Researcher: The target is a phage head morphogenesis domain-containing protein: MEITLESIAPNASLTKWYREQMQGMMDEMRSDLIQDVVKPMRSEIAMDGILDWMGHVIDGLVSRWQDRLDKLSTQVAQEVVGKAKTNYDKRLLGILRKRGFTVNFRPTKYMEDQAQIALGENVALIKSIGNEYLDKVRSAVWRSVKNGYDVESLIKQLKEIDGVTDRRAKNIAKDQTAKLNQAFENARAEELGITEAYWLHSHAGKTFRQSHVKANGTRFNIKEGLFLDGKWTNTGIEINCRCRKKLIIEIPESMA

The starting nanobody, numbered sequentially along its chain, is: QVQLQESGGGLVQPGGSLRLSCAASGSILSYDSMGWYRQPPGKQREWVATIKNDGKTDYADSVKGRFAISRDNAKNTVYLQMNDLKPEDTAVYYCNAKFRILESWGQGTQVTVSS

Structure prediction before any mutation:
Amino acid sequence: MEITLESIAPNASLTKWYREQMQGMMDEMRSDLIQDVVKPMRSEIAMDGILDWMGHVIDGLVSRWQDRLDKLSTQVAQEVVGKAKTNYDKRLLGILRKRGFTVNFRPTKYMEDQAQIALGENVALIKSIGNEYLDKVRSAVWRSVKNGYDVESLIKQLKEIDGVTDRRAKNIAKDQTAKLNQAFENARAEELGITEAYWLHSHAGKTFRQSHVKANGTRFNIKEGLFLDGKWTNTGIEINCRCRKKLIIEIPESMA
Amino acid sequence: QVQLQESGGGLVQPGGSLRLSCAASGSILSYDSMGWYRQPPGKQREWVATIKNDGKTDYADSVKGRFAISRDNAKNTVYLQMNDLKPEDTAVYYCNAKFRILESWGQGTQVTVSS
């Protein structure tokens, strides 16, 4: 007997939390920069040796922030992966309980491997956005020095950098929480003996691939995916893909 | 929906016997295993016995030699024969069916062993 399960969307609160962690990290760096560079530059513009002083302060800030970034990237990545797993399992258990089942999910090598892959990927992404911020901030400071210690231009550039990195943090959080949701879904589907699903096209993206729209409602093998646009693909794999799936579980009729 | 229905519980004196039954709504051979659990008053639910699809049985140490799990495939029923009952066997007994990691439970039947 076949039962089609409701699709499970990524947790919106987790997506927001992840974005806020990355932005909070950069907000701390900005606060340090304002105190240690911007305020002194505004009040001491004619000071002898200001270039050497700024070089020392900037190098110290960058070194301290890189150390902090290494630690925080691991901590935040571990937490987003753990929360994504917990949120997925809670939702899946709720769906199964409504149908009269209980489940005792166990750690599996496949689940641990998926979590480890996602951990490494998210550490790299958090480091990348943090290093992008540092590089842009350093460049903006030296541009201000080159332009006669123009503090107002520096402040304007810092606001622009904040906008760019916030947009990237939003995209990382949305994309990575969607990918985590798919990875843990696939791991739990394997543990449940689920091999097939219905493709569910999401209208949440800004751009719709017509092949993915036409795939909506198609039954497919979860490991194989679908052959779309001249290649094999799957739900949530492609850039900006927000497609999901409805898992098909086979159970004994005596349990239905 | 009721999938598993226990029966056969009741009051019995120490040293006595009871046979519990668990009727399934469909073929019991489609499960990976069926079994019995019990929840003594004020304690956590504990495993008692299992019968696998291939007919192999296993028991908790506390009931080995006194309890026997069996099945009747034609009646889609699993049994727990409980002999030499002791006051510590007093509990609500639950039937359980497993398919892969999915589990289904009955409502339970009370067994009371008192002098």

Modeller: All structures and outcomes here are computed predictions, untested by experiment.

Researcher: The first trial combines S27L in the binder's CDR1 loop with F99R and I101R in CDR3. S27 grazes target S254, F99 rests on target P252 and M255, and I101 nestles among target V103, F105, E191 and L192. Which way, if any, does predicted binding move?

Modeller: Downward, with no reliable placement of the binder. Two charged arginines probably suit these largely nonpolar surfaces poorly.

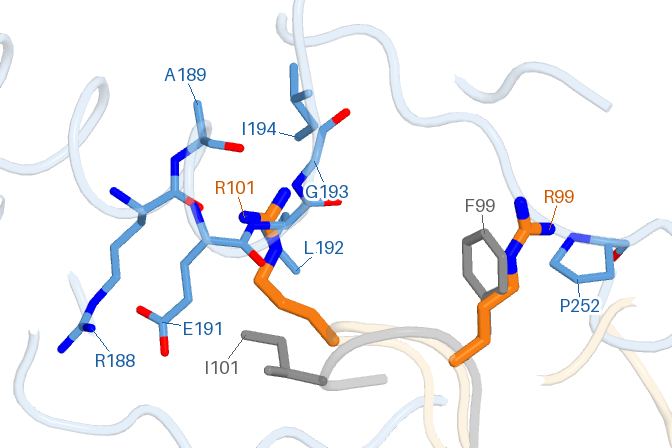
F99R and I101R overlaid on the earlier pose near target E191, L192 and P252, with old side chains gray, new ones orange and target residues blue. Each close-up shows one of several predicted models, with close polar atoms joined by dashes; some don't hold up in repeat predictions, and the text doesn't count them.

Researcher: True or false: with F99R alone, replacing the ring against target P252 and M255, predicted binding falls below the starting design's.

Modeller: True, it falls, and the pose is uncertain. Proline and methionine likely prefer an aromatic neighbour to a charged one.

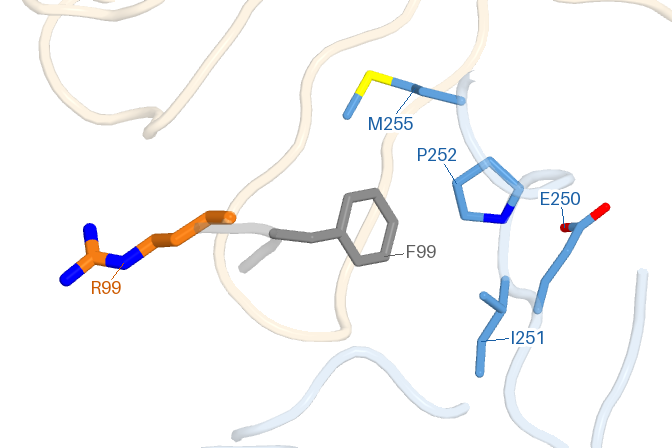
F99R beside target E250, I251, P252 and M255.

Researcher: Binder S30 touches target P252, I101 sits by target V103 and F105, and L102 meets target L96, F101 and L192. Any binding penalty from S30M, I101Q and L102V together?

Modeller: Yes, a predicted penalty, and no clear pose emerges. Making position 101 polar while shortening 102 may weaken a hydrophobic anchor.

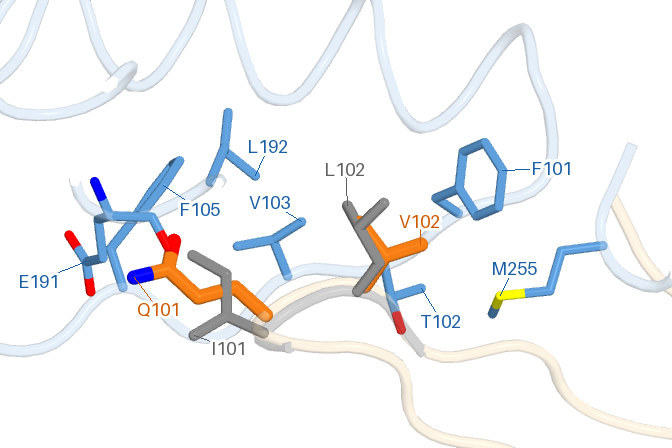
I101Q and L102V overlaid on the earlier pose, near target F101, V103, F105 and L192.

Researcher: S30G removes the side chain touching target P252. Should the binder keep, gain or lose binding?

Modeller: It is expected to lose binding, and cannot be placed reliably. Glycine may make CDR1 too flexible.

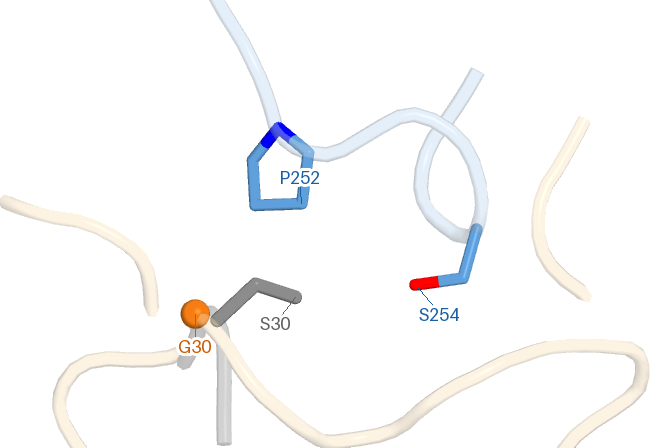
S30G beside target P252 and S254.

Researcher: Is L102N, replacing the leucine against target L96, F101 and L192, an improvement?

Modeller: No, a predicted step backward, with no dependable pose. Burying a polar amide among those greasy side chains probably costs hydrogen bonds to water without replacing them.

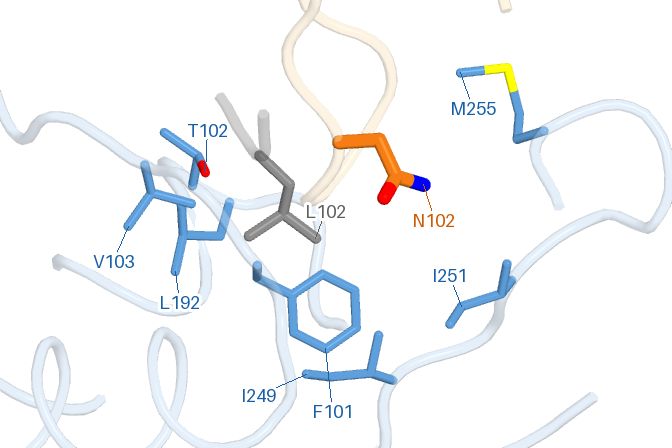
L102N near target F101, L192 and I249.

Researcher: Binder S27 and A97 brush target S254 and M255 respectively, while R100 lies against target G193 and hydrogen-bonds to its backbone. Verdict on S27L, A97W and R100V?

Modeller: Detrimental in the prediction, leaving the pose unresolved. Valine's side chain cannot hydrogen-bond and tryptophan may crowd the base of CDR3, but their effects cannot be separated.

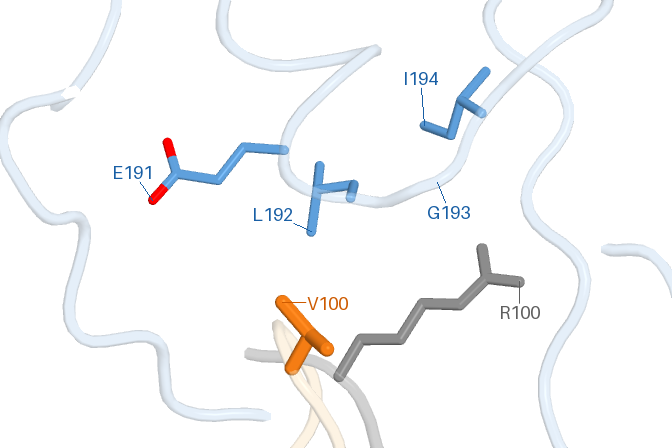
R100V overlaid on the earlier pose, near target L192 and G193.

Researcher: S27T, S30M and F99L alter residues that between them touch target P252, S254 and M255. In what direction would binding move?

Modeller: Downward, as modelled, so the starting design stays. Without a trustworthy pose, contacts cannot explain why.

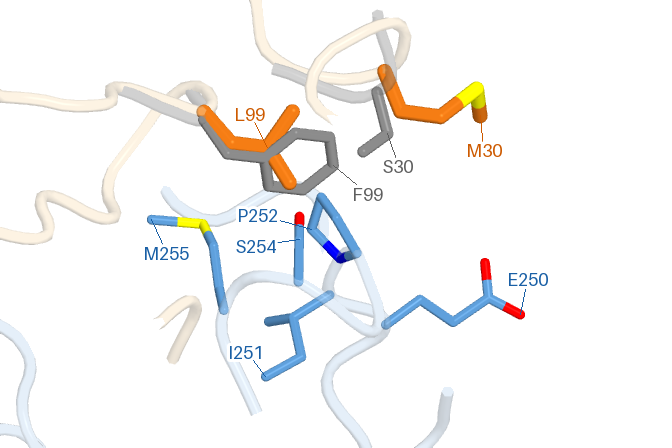
S30M and F99L overlaid on the earlier pose, near target P252, S254 and M255.

Researcher: In CDR1, G26 only skims target S254. True or false: with G26F, the binder no longer binds as well as the starting design.

Modeller: False; it is predicted to bind far better, and becomes the best design so far. F26 merely grazes target E253 and S254, but the binder shifts. Its V2 gains target F101, and its F99 gains target E250 and I251, while its Q3 and S25 lose contacts with target S254 to A256. The benefit seems indirect, perhaps from a reshaped CDR1.

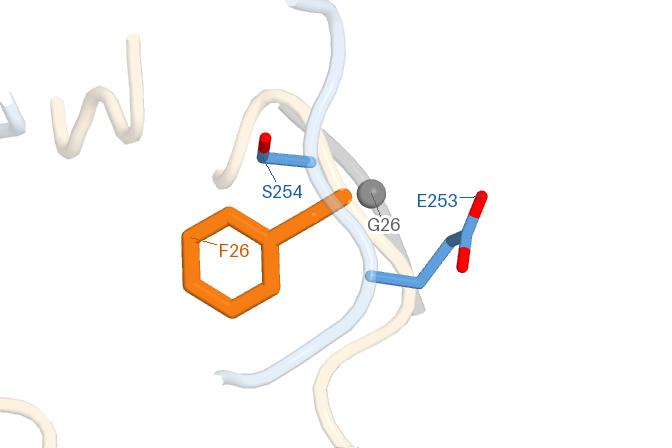
G26F near target E253 and S254, with the old binder overlaid on the new pose.

Researcher: With F26 kept, binder S30 touches target P252, F99 spans target E250 to P252, and L102 meets target L96, F101 and I249. Any penalty from S30N, F99Y and L102V?

Modeller: Yes, a large predicted penalty, with no convincing pose. Valine may be too short for the leucine's site, though the other changes could contribute.

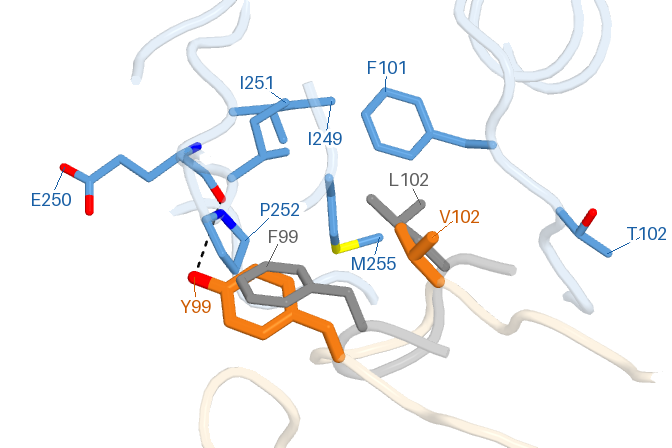
F99Y and L102V near target F101, I249, I251 and P252.

Researcher: F99Y alone adds a hydroxyl to the ring against target E250, I251 and P252. Is binding expected to hold, rise or fall?

Modeller: Likely to fall. Tyrosine retains only P252 of those three, and binder R100 loses its salt bridge to target E250. The hydroxyl may unsettle the ring's fit in this design.

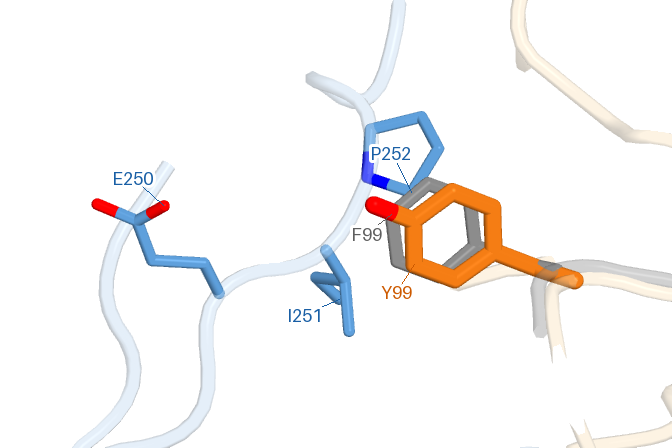
F99Y beside target E250, I251 and P252.

Researcher: Now F99Y comes with L29S and S104V. Binder L29 has no lasting target contact, and S104 hydrogen-bonds to the backbone of target G100. Is this an improvement over the best design so far?

Modeller: Yes, a predicted improvement, and all three carry forward. V104 leans on target F101, and Y99 on target I251 and P252. Binder Q1, V2 and L102 gain target R99, G100 and L192 respectively, though the salt bridge again disappears. Since F99Y alone hurts, one or both companions presumably compensate.

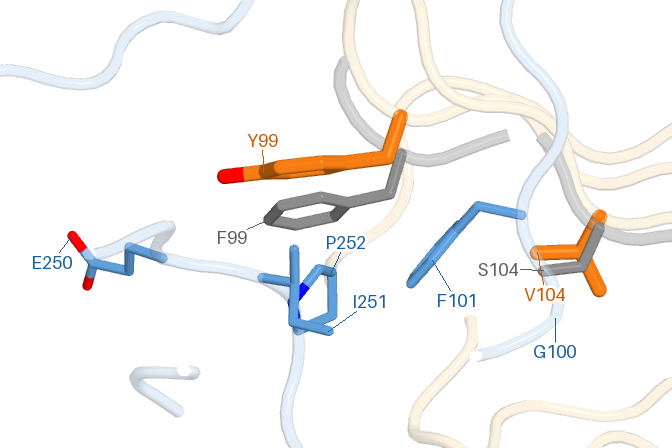
F99Y and S104V near target G100, F101, I251 and P252.

Researcher: Binder E103 makes a backbone-to-backbone hydrogen bond with target T102. Verdict on E103L?

Modeller: Strongly detrimental to predicted binding. That bond survives, but binder Q1 and V2 lose their contacts with target R99 and G100, including a backbone hydrogen bond. The position may prefer a polar side chain, although its own contacts do not explain the drop.

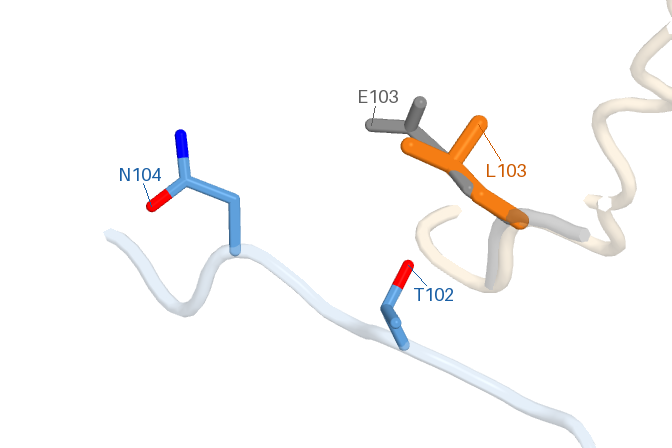
E103L beside target T102 and N104.

Researcher: Which way would S30L, enlarging the residue against target P252, move binding?

Modeller: Neither way; predicted binding stays about level, and serine remains. Leucine still touches that proline, and binder Y31 gains target F101. Extra bulk seems tolerated but unrewarded.

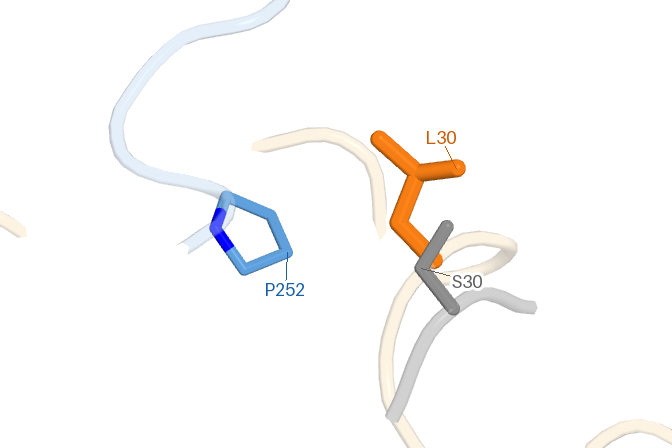
S30L beside target P252.

Researcher: Binder I101 contacts target V103, F105, E191 and L192. Binder L102 also touches L192, and shares target F101 with V104. True or false: I101Q, L102V and V104L together weaken predicted binding.

Modeller: True, by a wide margin, and no credible pose remains. Disrupted hydrophobic packing is plausible, though no single change can be blamed.

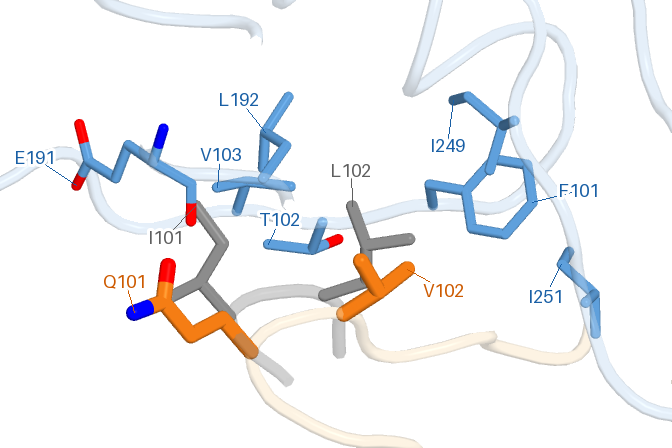
I101Q and L102V near target F101, V103, E191 and L192.

Researcher: Binder Y99 rests on target I251 and P252, E103 pairs with target T102, and V104 touches target F101. Any penalty from Y99F, E103Q and V104S?

Modeller: None predicted, and no bonus either, so they are not adopted. Q103 keeps the backbone bond, S104 bonds to target G100, and F99 and R100 regain target E250. Binder L102 trades target L192 for I249, while binder Q1 and V2 lose some packing. These exchanges appear to balance.

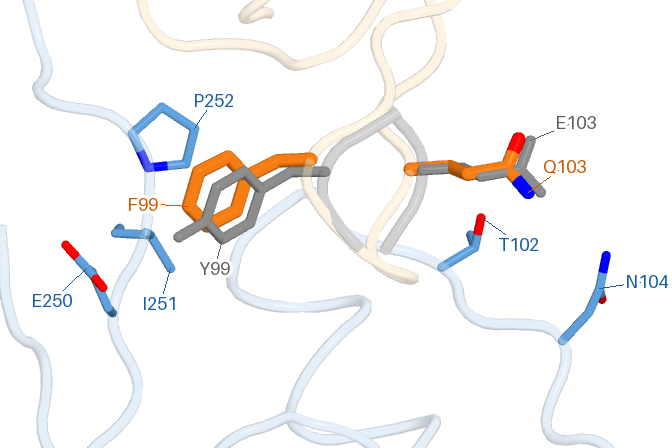
Y99F and E103Q near target T102, E250, I251 and P252.

Researcher: Binder Y31 touches target P252, R100 now bonds to the backbone of target L192, and L102 meets target F101 and L192. Should Y31V, R100S and L102I keep, gain or lose binding?

Modeller: They are expected to lose a great deal. The pose shifts, and V31 and S100 make no stable contact. I102 adds target V103, and binder S30 bonds to the backbone of target P252, apparently too little to offset the shorter reach at 31 and 100.

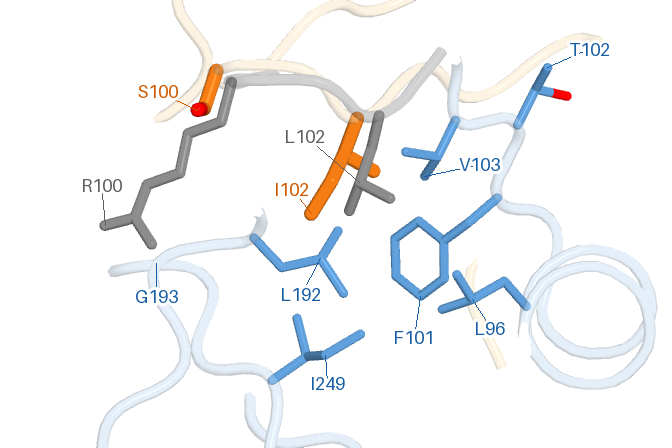
R100S and L102I near target F101, V103, L192 and G193.

Researcher: S30A removes the hydroxyl from the serine against target P252. Is it an improvement over the best design so far?

Modeller: Yes, a predicted improvement, and it is kept. A30 lightly brushes target I251, P252 and S254. Binder Y31 moves from target P252 to I251, V2 gains target M1, and R100 bonds to the backbone of target G193. Alanine may let its neighbours settle without glycine's flexibility or leucine's bulk.

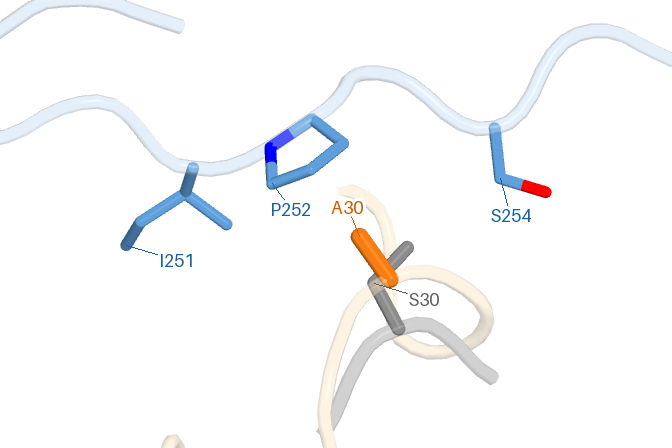
S30A beside target I251, P252 and S254.

Researcher: Which design is best overall?

Modeller: The one carrying G26F, L29S, S30A, F99Y and S104V. It is predicted to bind far better than the start, with moderate confidence in its interface: QVQLQESGGGLVQPGGSLRLSCAASFSISAYDSMGWYRQPPGKQREWVATIKNDGKTDYADSVKGRFAISRDNAKNTVYLQMNDLKPEDTAVYYCNAKYRILEVWGQGTQVTVSS

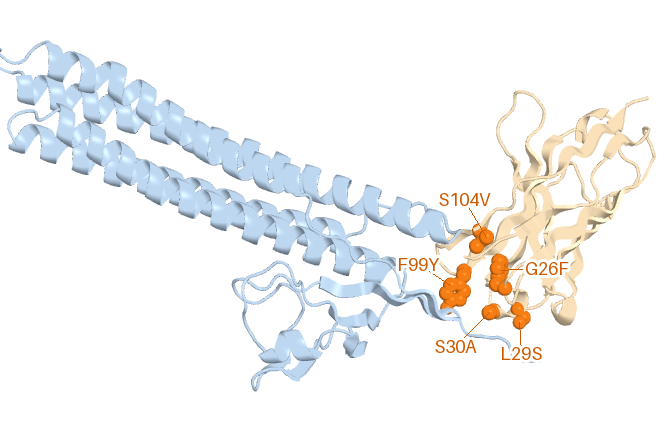
The final complex, with the target pale blue, the binder pale orange and side chains that differ from the start as orange spheres.

Researcher: What does this target want from a binder?

Modeller: The predictions favor a hydrophobic CDR3 core, with I101 against target V103, F105 and L192, and L102 against target L96, F101, L192 and I249. Around it, they favor an aromatic ring at binder 99 over target I251 and P252, a long hydrogen-bonding R100, and a polar residue at 103, whose backbone pairs with target T102. Valine and serine both serve at binder 104, in different combinations.

Outside CDR3, framework residues Q1 and V2 hold the target around R99 to F101. Phenylalanine at binder 26 and alanine at 30 each improve predicted binding despite little direct contact.

The changes to avoid in the binder are arginine at 99, asparagine at 102, leucine at 103 and glycine at 30. Polar residues at 101, valine at 102 and shorter side chains at 100 also look unfavorable, though that evidence comes only from combined changes.